Q: What is the target?

A: It is a HEAT repeat protein from Stratiformator vulcanicus, possibly just one domain of it.

Q: Where is the site, given these sequences?

Target: MGETQRPDPQAGSKRIMQLRGEVPTEADRARVDLAGLCRASADPDETRREQAVATIENLGTPQPEAVPVLTPLIGPDEPADSVYWAVTLLGRLGDACPDDAAEAVASALSKTYSMHVRQRAAWALGKIGIRSDSIRESVAAAAKAADSRLARLAERAIDQG

Starting binder, a 68-residue minibinder: MSEEIKRIVLDFLPSAKMAMEEHAKDVKKYVKEGNLEGLIKAIKKRPNEFKIPVNFLIEQIKEQAAKE

Here is the predicted structure of the unmutated complex.
């Protein structure tokens, strides 16, 4: 519960107003449970999923301290949508993303992941930069994918790196 | 509309078609097997599988437009 605020028992009319468009401060961003948000994006409950996704979409670039929290969310046994958003947040770090996190993002190019995860990983590597020969090989393989969007995103990542 | 934005959109279309074809294959498989639980699960999955790639497409378009 990032920001709490409203005590009004007449929730309908006050709730709309209480979700104002305040820009999060740097301290607010540091306290957001990013792992919880990424996992909530895969929650069985549609309302919880949509709220989590909307929050992540409005977060912007996370703090570098988020890397140790986000990186473990990338794995073949993790829900696809959790992986997707962890990869997204790491990609938003761009140059600030450390090499070990970049390796984790590159692992999400694997055929074991849903296509939307693979596509987002290719996008993220374009933002992060190609950090190793191993990553370059993974991206080059993705550039040959039958899926035109994945192939194009991977090509862009190579051209940038 | 720039050529790069046109390309982003046109690359998405075959990708979206492939995703729908994979979904259709899953549905056909569950129907053939008589797997009602799997069928319901696959049908419930479809809106999320489409919504996320579309929102990412919109993001790509906006990012590219901002560079241009």
């Amino acid at each position: 519960m990032g920001e709490t605020q409203r005590p009004d028992p007449q929730a309908g009319s006050k709730r709309i107003m209480q979700l104002r468009g305040e820009v999060p401060t740097e301290a607010d961003r540091a306290r957001v449970d990013l792992a919880g948000l990424c996992r909530a994006s895969a929650d069985p409950d549609e309302t919880r999923r949509e709220q989590a996704v909307a929050t992540i979409e409005n977060l912007g670039t996370p703090q570098p301290e988020a890397v140790p929290v986000l990186t473990p969310l990338i794995g073949p046994d993790e829900p696809a949508d959790s992986v997707y958003w962890a990869v997204t947040l790491l990609g938003r770090l761009g140059d600030a993303c450390p090499d070990d996190a970049a390796e984790a993002v590159a692992s999400a190019l694997s055929k074991t992941y849903s296509m939307h995860v693979r596509q987002r990983a290719a996008w993220a590597l374009g933002k992060i930069g190609i950090r190793s020969d191993s990553i370059r090989e993974s991206v080059a393989a993705a550039a040959k994918a039958a899926d035109s969007r994945l192939a194009r995103l991977a090509e862009r990542a190579i051209d940038q790196g | 509309m720039s050529e790069e934005i046109k390309r982003i959109v046109l690359d998405f279309l075959p990708s979206a078609k492939m995703a729908m074809e994979e979904h259709a294959k899953d549905v056909k498989k569950y129907v053939k097997e008589g797997n009602l639980e799997g069928l319901i699960k696959a049908i419930k999955k479809r809106p999320n599988e489409f919504k996320i790639p579309v929102n990412f497409l919109i993001e790509q378009i906006k990012e590219q437009a901002a560079k241009e």

A: The binder's two helices meet a mostly helical surface that includes the target's Tyr84, Arg120, Trp123, Arg149, Arg152 and Arg156. All structures and binding outcomes here are computational estimates, and none has been measured. Each step mutates the parent sequence, the best binder so far.

Q: How is E4D+F12Q+E63Y expected to bind relative to the parent sequence?

A: Likely far worse, with no reliable pose. In the parent, Glu4 forms salt bridges with the target's Arg152 and Arg156, Phe12 rests against its Arg149, and Glu63 hydrogen-bonds to its Trp123. Shorter reach, a lost ring or a lost charge could each matter.

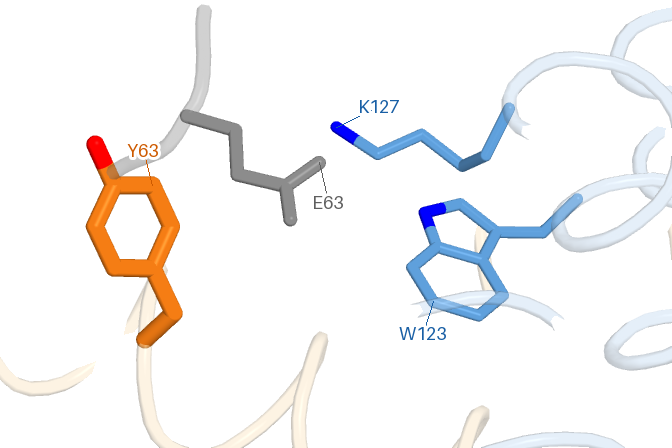
E63Y is overlaid on the parent pose near Trp123 and Lys127, with the old side chain gray, the new one orange and target residues blue. Each close-up shows one of several predicted models, with close polar atoms joined by dashes; some don't hold up in repeat predictions, and the text doesn't count them.

Q: Is the interaction likely to be reinforced by D11N+K51W+F56L?

A: No, likely badly undermined, and the binder cannot be placed with confidence. Asp11 and Lys51 give up the charges that pair with the target's Arg152 and Glu50. Phe56 nestles among the target's Gln119, Arg120, Trp123, Arg149 and Leu153, a space leucine may fill poorly.

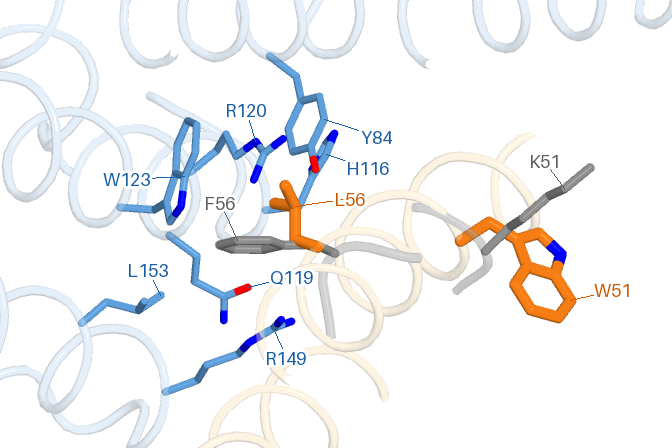
F56L and K51W are overlaid on the parent pose near the target's Tyr84, Arg120 and Trp123.

Q: What is the net effect of F56E+E63D on binding?

A: A large predicted loss, without a dependable pose. Glutamate puts a charge where the Phe56 ring meets the target's Trp123 and Leu153, probably a poor trade despite the nearby arginines. Asp63 may also fall short of Trp123.

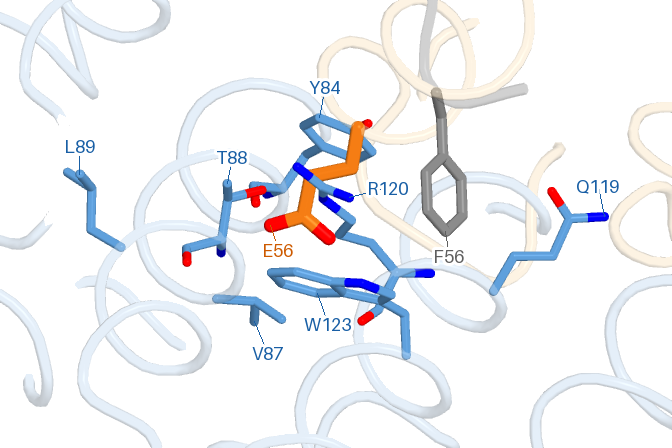
F56E is overlaid on the parent pose near the target's Gln119, Arg120 and Trp123.

Q: What does D11R+F12L+K51Y do to the strength of the complex?

A: It is predicted to weaken it greatly, leaving the pose uncertain. Replacing Asp11 with arginine invites repulsion from its former partner, the target's Arg152. The binder also loses the Phe12 ring and the Lys51 charge, so the cause is not isolated.

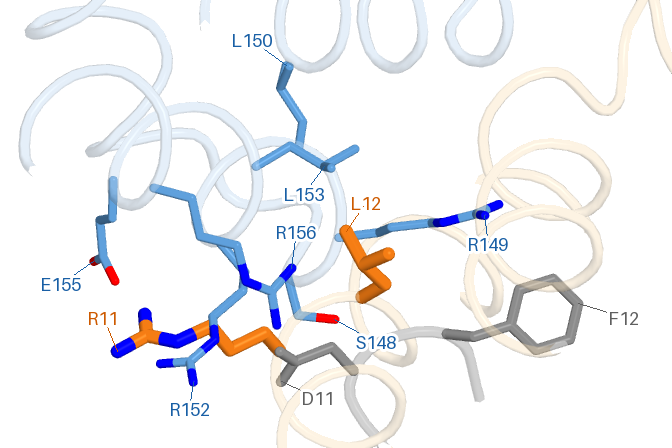
D11R and F12L are overlaid on the parent pose near the target's Arg149, Arg152 and Arg156.

Q: How should M18R+I52A+L57T compare with the parent sequence?

A: Likely much worse, with no trustworthy placement. Met18 lies against the target's Ala146 and Asp147, Ile52 against its Tyr84, and Leu57 grazes its Arg149. All become smaller or more polar, which plausibly costs hydrophobic contact.

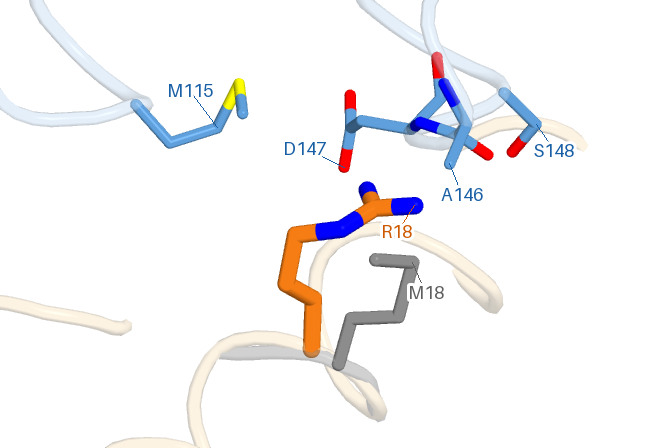
M18R is overlaid on the parent pose near the target's Ala146 and Asp147.

Q: Is E4R+L57I likely to reinforce the interaction?

A: No, a severe setback is predicted, and no clear pose emerges. Reversing the Glu4 charge beside the target's Arg152 and Arg156 is the likelier culprit. Leu57 makes little target contact, though isoleucine could disturb its helix.

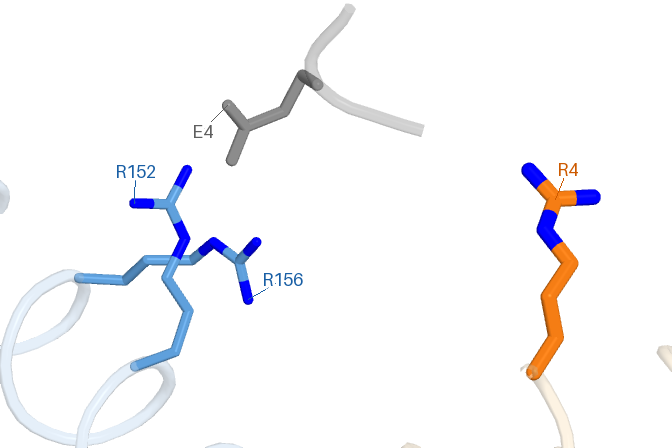
E4R is overlaid on the parent pose near the target's Arg152 and Arg156.

Q: What net effect does E4V+Q60D have?

A: A predicted loss. Asp60 replaces the Gln60 hydrogen bond to the target's Arg149 with salt bridges to Arg149, Arg152 and Arg156, and binder Glu63 pairs with target Lys127. But Val4 makes no steady contact, the binder's Met18 leaves target Asp147, and the Pro53 backbone loses its hydrogen bond to target Arg149. These losses apparently outweigh the gains.

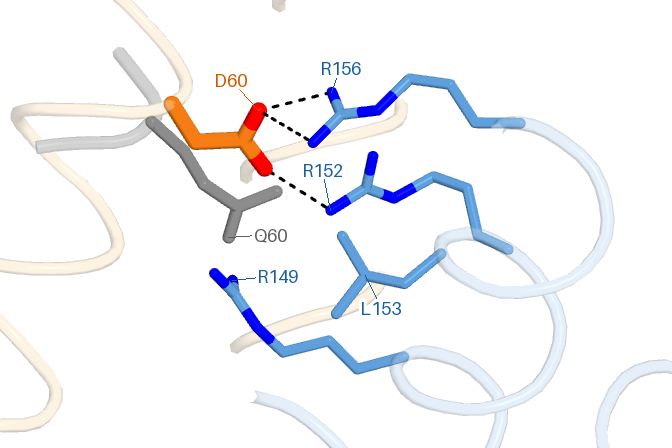
Q60D is shown with the target's Arg149, Arg152 and Arg156.

Q: What does M18K+A19R+N48L do to the complex?

A: It weakens it sharply in the prediction, and the pose is unreliable. Lysine replaces Met18 at the target's Ala146–Asp147 loop, while Ala19 has no steady contact to lose and Asn48 only brushes target Arg49. Extra positive charge may suit this arginine-rich site poorly.

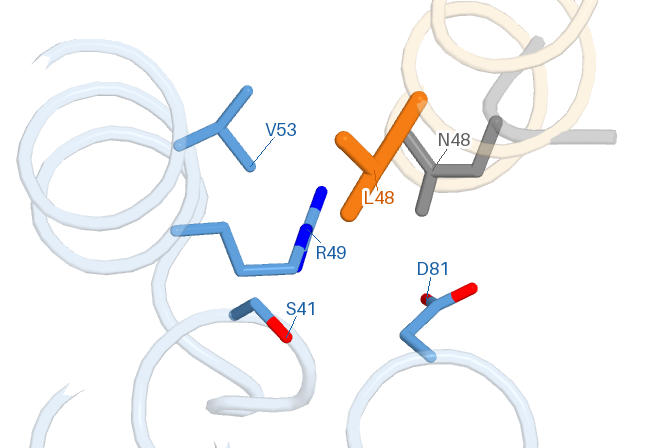
N48L is shown with the target's Arg49, Val53 and Asp81.

Q: What binding is expected from M18N+N48W+N55H?

A: Likely far poorer than the parent's, with no settled pose. Asparagine lacks the long nonpolar chain that Met18 lays on the target's loop. Asn48 and Asn55 only skim the target's Arg49 and Glu57, and bulkier rings may not fit there.

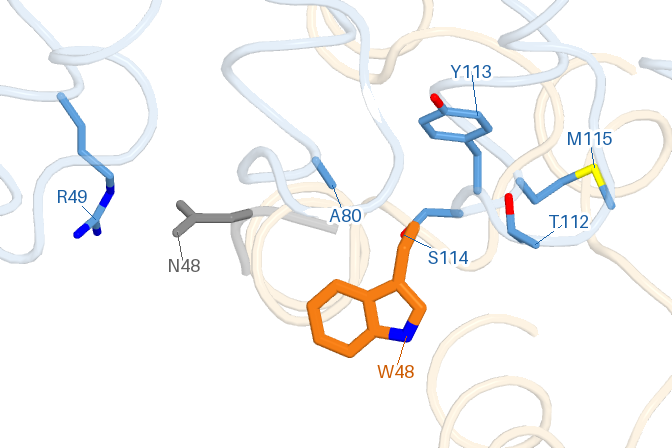
N48W is overlaid on the parent pose near the target's Arg49, Tyr113 and Met115.

Q: Would R7Q+F56Y reinforce the interaction?

A: No, it is likely to undermine it heavily, leaving the placement in doubt. Gln7 removes a like charge beside the target's Arg152, but may sacrifice Arg7's contact with that residue. Tyr56 adds a hydroxyl that the space around Phe56 may not accommodate. Either could be responsible.

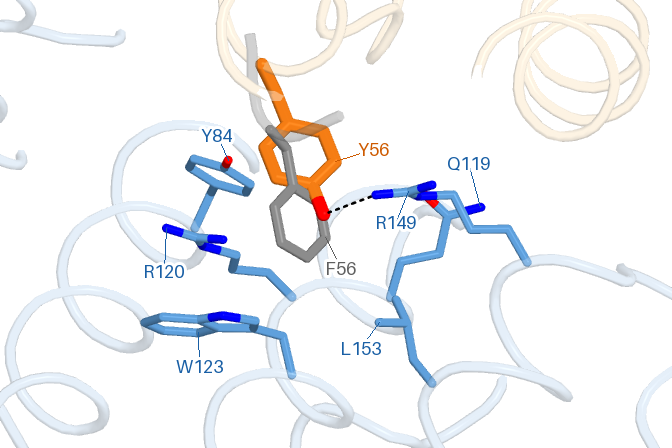
F56Y is shown with the target's Gln119, Arg120, Trp123, Arg149 and Leu153.

Q: What is the net effect of I8Q+F56Y+L57Q?

A: A steep predicted loss, with no credible pose. Tyr56 recurs, hinting that the hydroxyl is unwelcome. However, polar glutamines also replace Ile8, which leans on target Arg156, and Leu57, which may support the binder's fold.

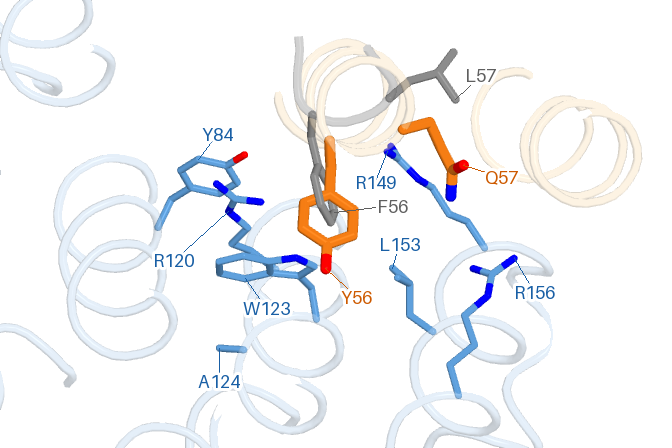
F56Y and L57Q are overlaid on the parent pose near the target's Trp123, Arg149 and Leu153.

Q: What does I8Y+D11N+I52M do to binding strength?

A: It is expected to weaken it greatly, and the pose is unresolved. Asn11 again cannot form a salt bridge with the target's Arg152. The isoleucines against the target's Arg156 and Tyr84 also change shape, which may spoil the fit.

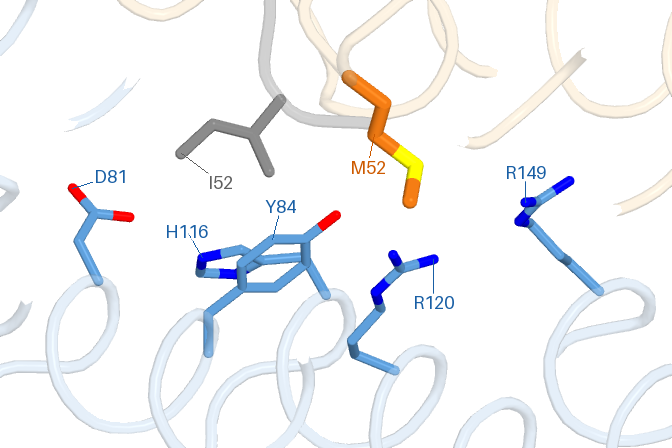
I52M is shown with the target's Tyr84, His116 and Arg120.

Q: How is R7Y+P53W+L57Q expected to fare against the parent sequence?

A: Likely far worse, with no convincing placement. The Pro53 backbone hydrogen-bonds to the target's Arg149, so a large tryptophan may crowd a close approach. Arg7's contact with target Arg152 and the nonpolar Leu57 are altered too.

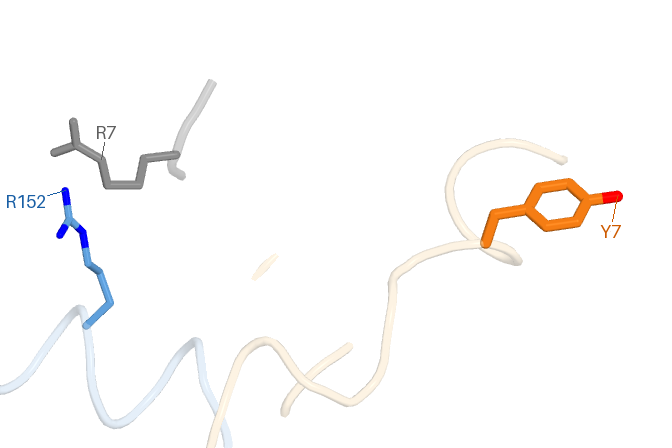
R7Y is overlaid on the parent pose beside the target's Arg152.

Q: Is the interaction likely to be reinforced by D11E+S15A+E59L?

A: No, likely much undermined, without a reliable pose. Ala15 lacks the hydroxyl with which Ser15 can hydrogen-bond to the target's Gln119 and Asp147, and Leu59 cannot keep Glu59's salt bridge to target Arg120. Glu11 retains its charge but may reach too far.

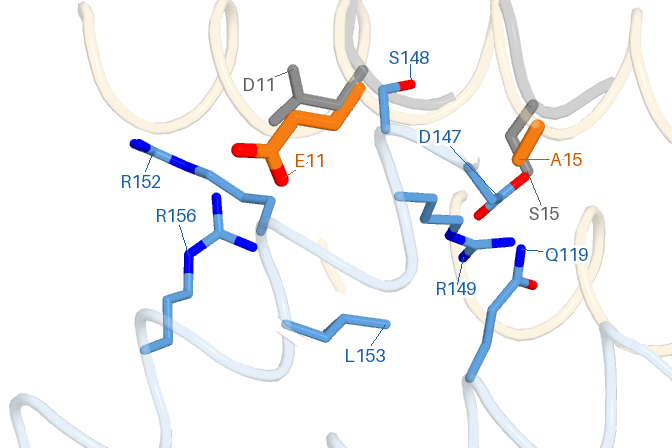
D11E and S15A are overlaid on the parent pose near the target's Gln119, Asp147 and Arg152.

Q: What net effect does P14D+N48Q have on binding?

A: A predicted gain, and this becomes the parent sequence. Pro14 only grazes the target's Ser148, whereas Asp14 hydrogen-bonds to it, and the longer Gln48 settles against target Arg49. Binder Asp11 loses its backbone hydrogen bond to Ser148 but nestles against it and target Arg149. Binder Glu63 gains a salt bridge to target Lys127, while Glu4 loses its bridge to target Arg152. Removing a helical proline may also help, though neither mutation is tested alone.

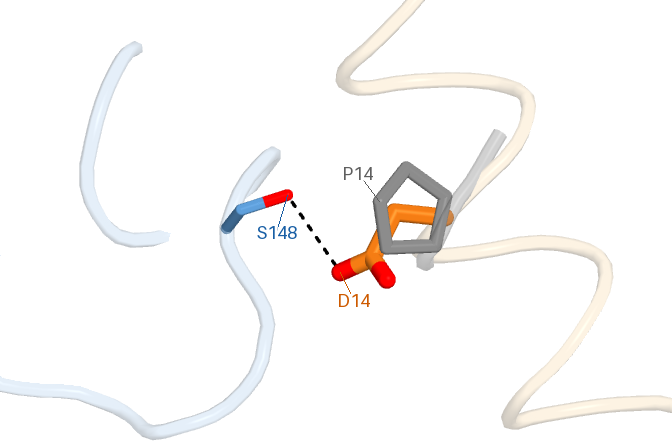
P14D is shown with the target's Ser148.

Q: What does E49Q+P53G+Q60E do to the strength of the complex?

A: It is predicted to strengthen it greatly, and all three mutations are carried forward. Glu60 upgrades a hydrogen bond with the target's Arg149 to salt bridges with Arg149 and Arg152. Gly53 loses the backbone hydrogen bond to Arg149, and Gln49 just brushes target His116. The binder's Arg7 gains target Glu155 and Ile8 gains target Arg152, while Phe12 and Lys51 lose their contacts.

Charge pairing at position 60 is a plausible contributor. Yet Asp60 also forms salt bridges in a variant predicted to be weaker, so side-chain length or the accompanying mutations probably matter.

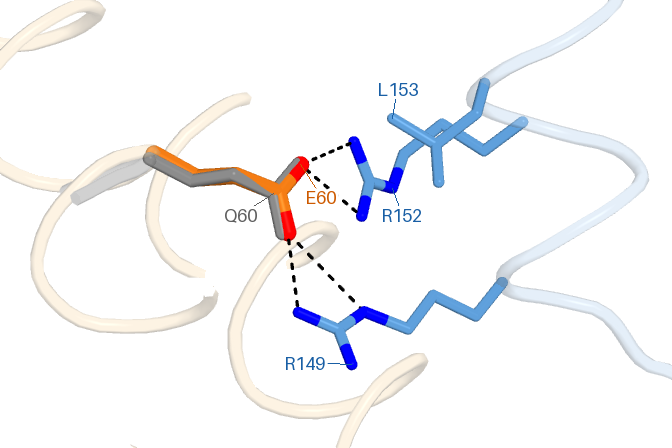
Q60E is shown with the target's Arg149, Arg152 and Leu153.

Q: How is K44E+K62N+A65E expected to compare with the parent sequence?

A: Likely about the same, so the parent stays. None of these positions has a steady target contact beforehand. Glu44 now sits near the like-charged target Glu46, perhaps offsetting new contacts between the binder's Lys45, Ile52 and Asn55 and the target's Asp81, Val53 and Glu57, respectively.

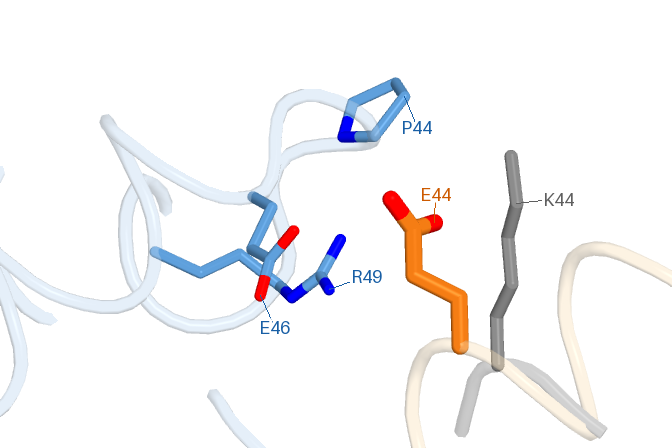
K44E is shown with the target's Pro44, Glu46 and Arg49.

Q: Is D11P+Q48L+E59D likely to reinforce the interaction?

A: No, likely to undermine it. Pro11 still touches the target's Ser148 and Arg149 but loses the hydrogen bond to Ser148 and salt bridge to Arg152. The shorter Asp59 no longer pairs with target Arg120. Leu48 trades a hydrogen bond to target Arg49 for packing against Arg49, Glu50 and Val53, apparently too little to compensate, and binder Ser15 also loses its bond to target Asp147.

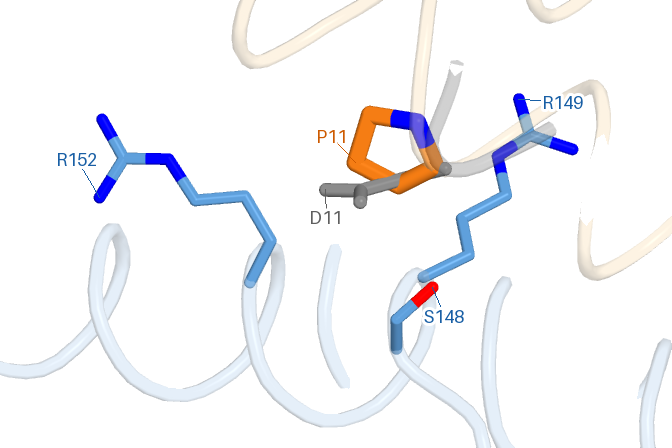
D11P is shown with the target's Ser148, Arg149 and Arg152.

Q: Which design comes out best overall?

A: The one carrying P14D+N48Q+E49Q+P53G+Q60E. It is predicted to bind far better than the start, with a confidently modelled interface.

Its sequence: MSEEIKRIVLDFLDSAKMAMEEHAKDVKKYVKEGNLEGLIKAIKKRPQQFKIGVNFLIEEIKEQAAKE

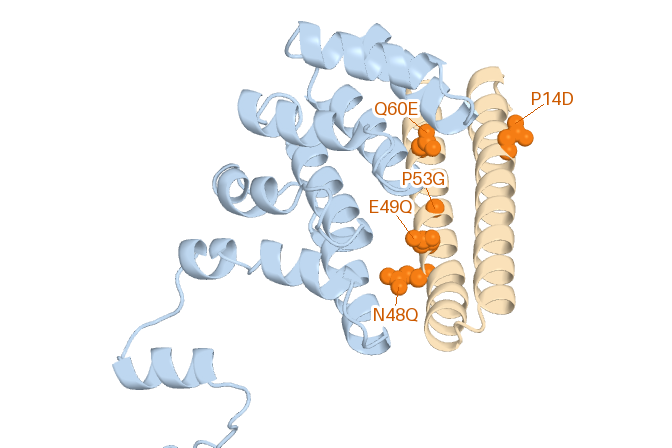
The final complex shows the target in pale blue, the binder in pale orange and side chains that differ from the start as orange spheres.

Q: What does this target want from a binder?

A: The predictions favor acidic side chains that reach its basic residues: Glu4 to target Arg156, Asp11 to Arg152, Glu59 to Arg120, Glu60 to Arg149 and Arg152, and Glu63 to Lys127. They favor a plain aromatic ring at binder position 56, beside target Trp123 and Leu153, supported by nonpolar Ile8, Met18 and Ile52. The binder's Ser15 and Gln48 supply hydrogen bonds, and its Arg7 pairs with target Glu155. Both improvements replace a helical proline, although the Asp14 hydrogen bond does not persist in the final model.

The predictions disfavor removing or reversing the charges at binder positions 4, 11 and 59, replacing Phe56, or making the nonpolar contacts polar. Because every step combines mutations, these preferences are inferences rather than isolated effects.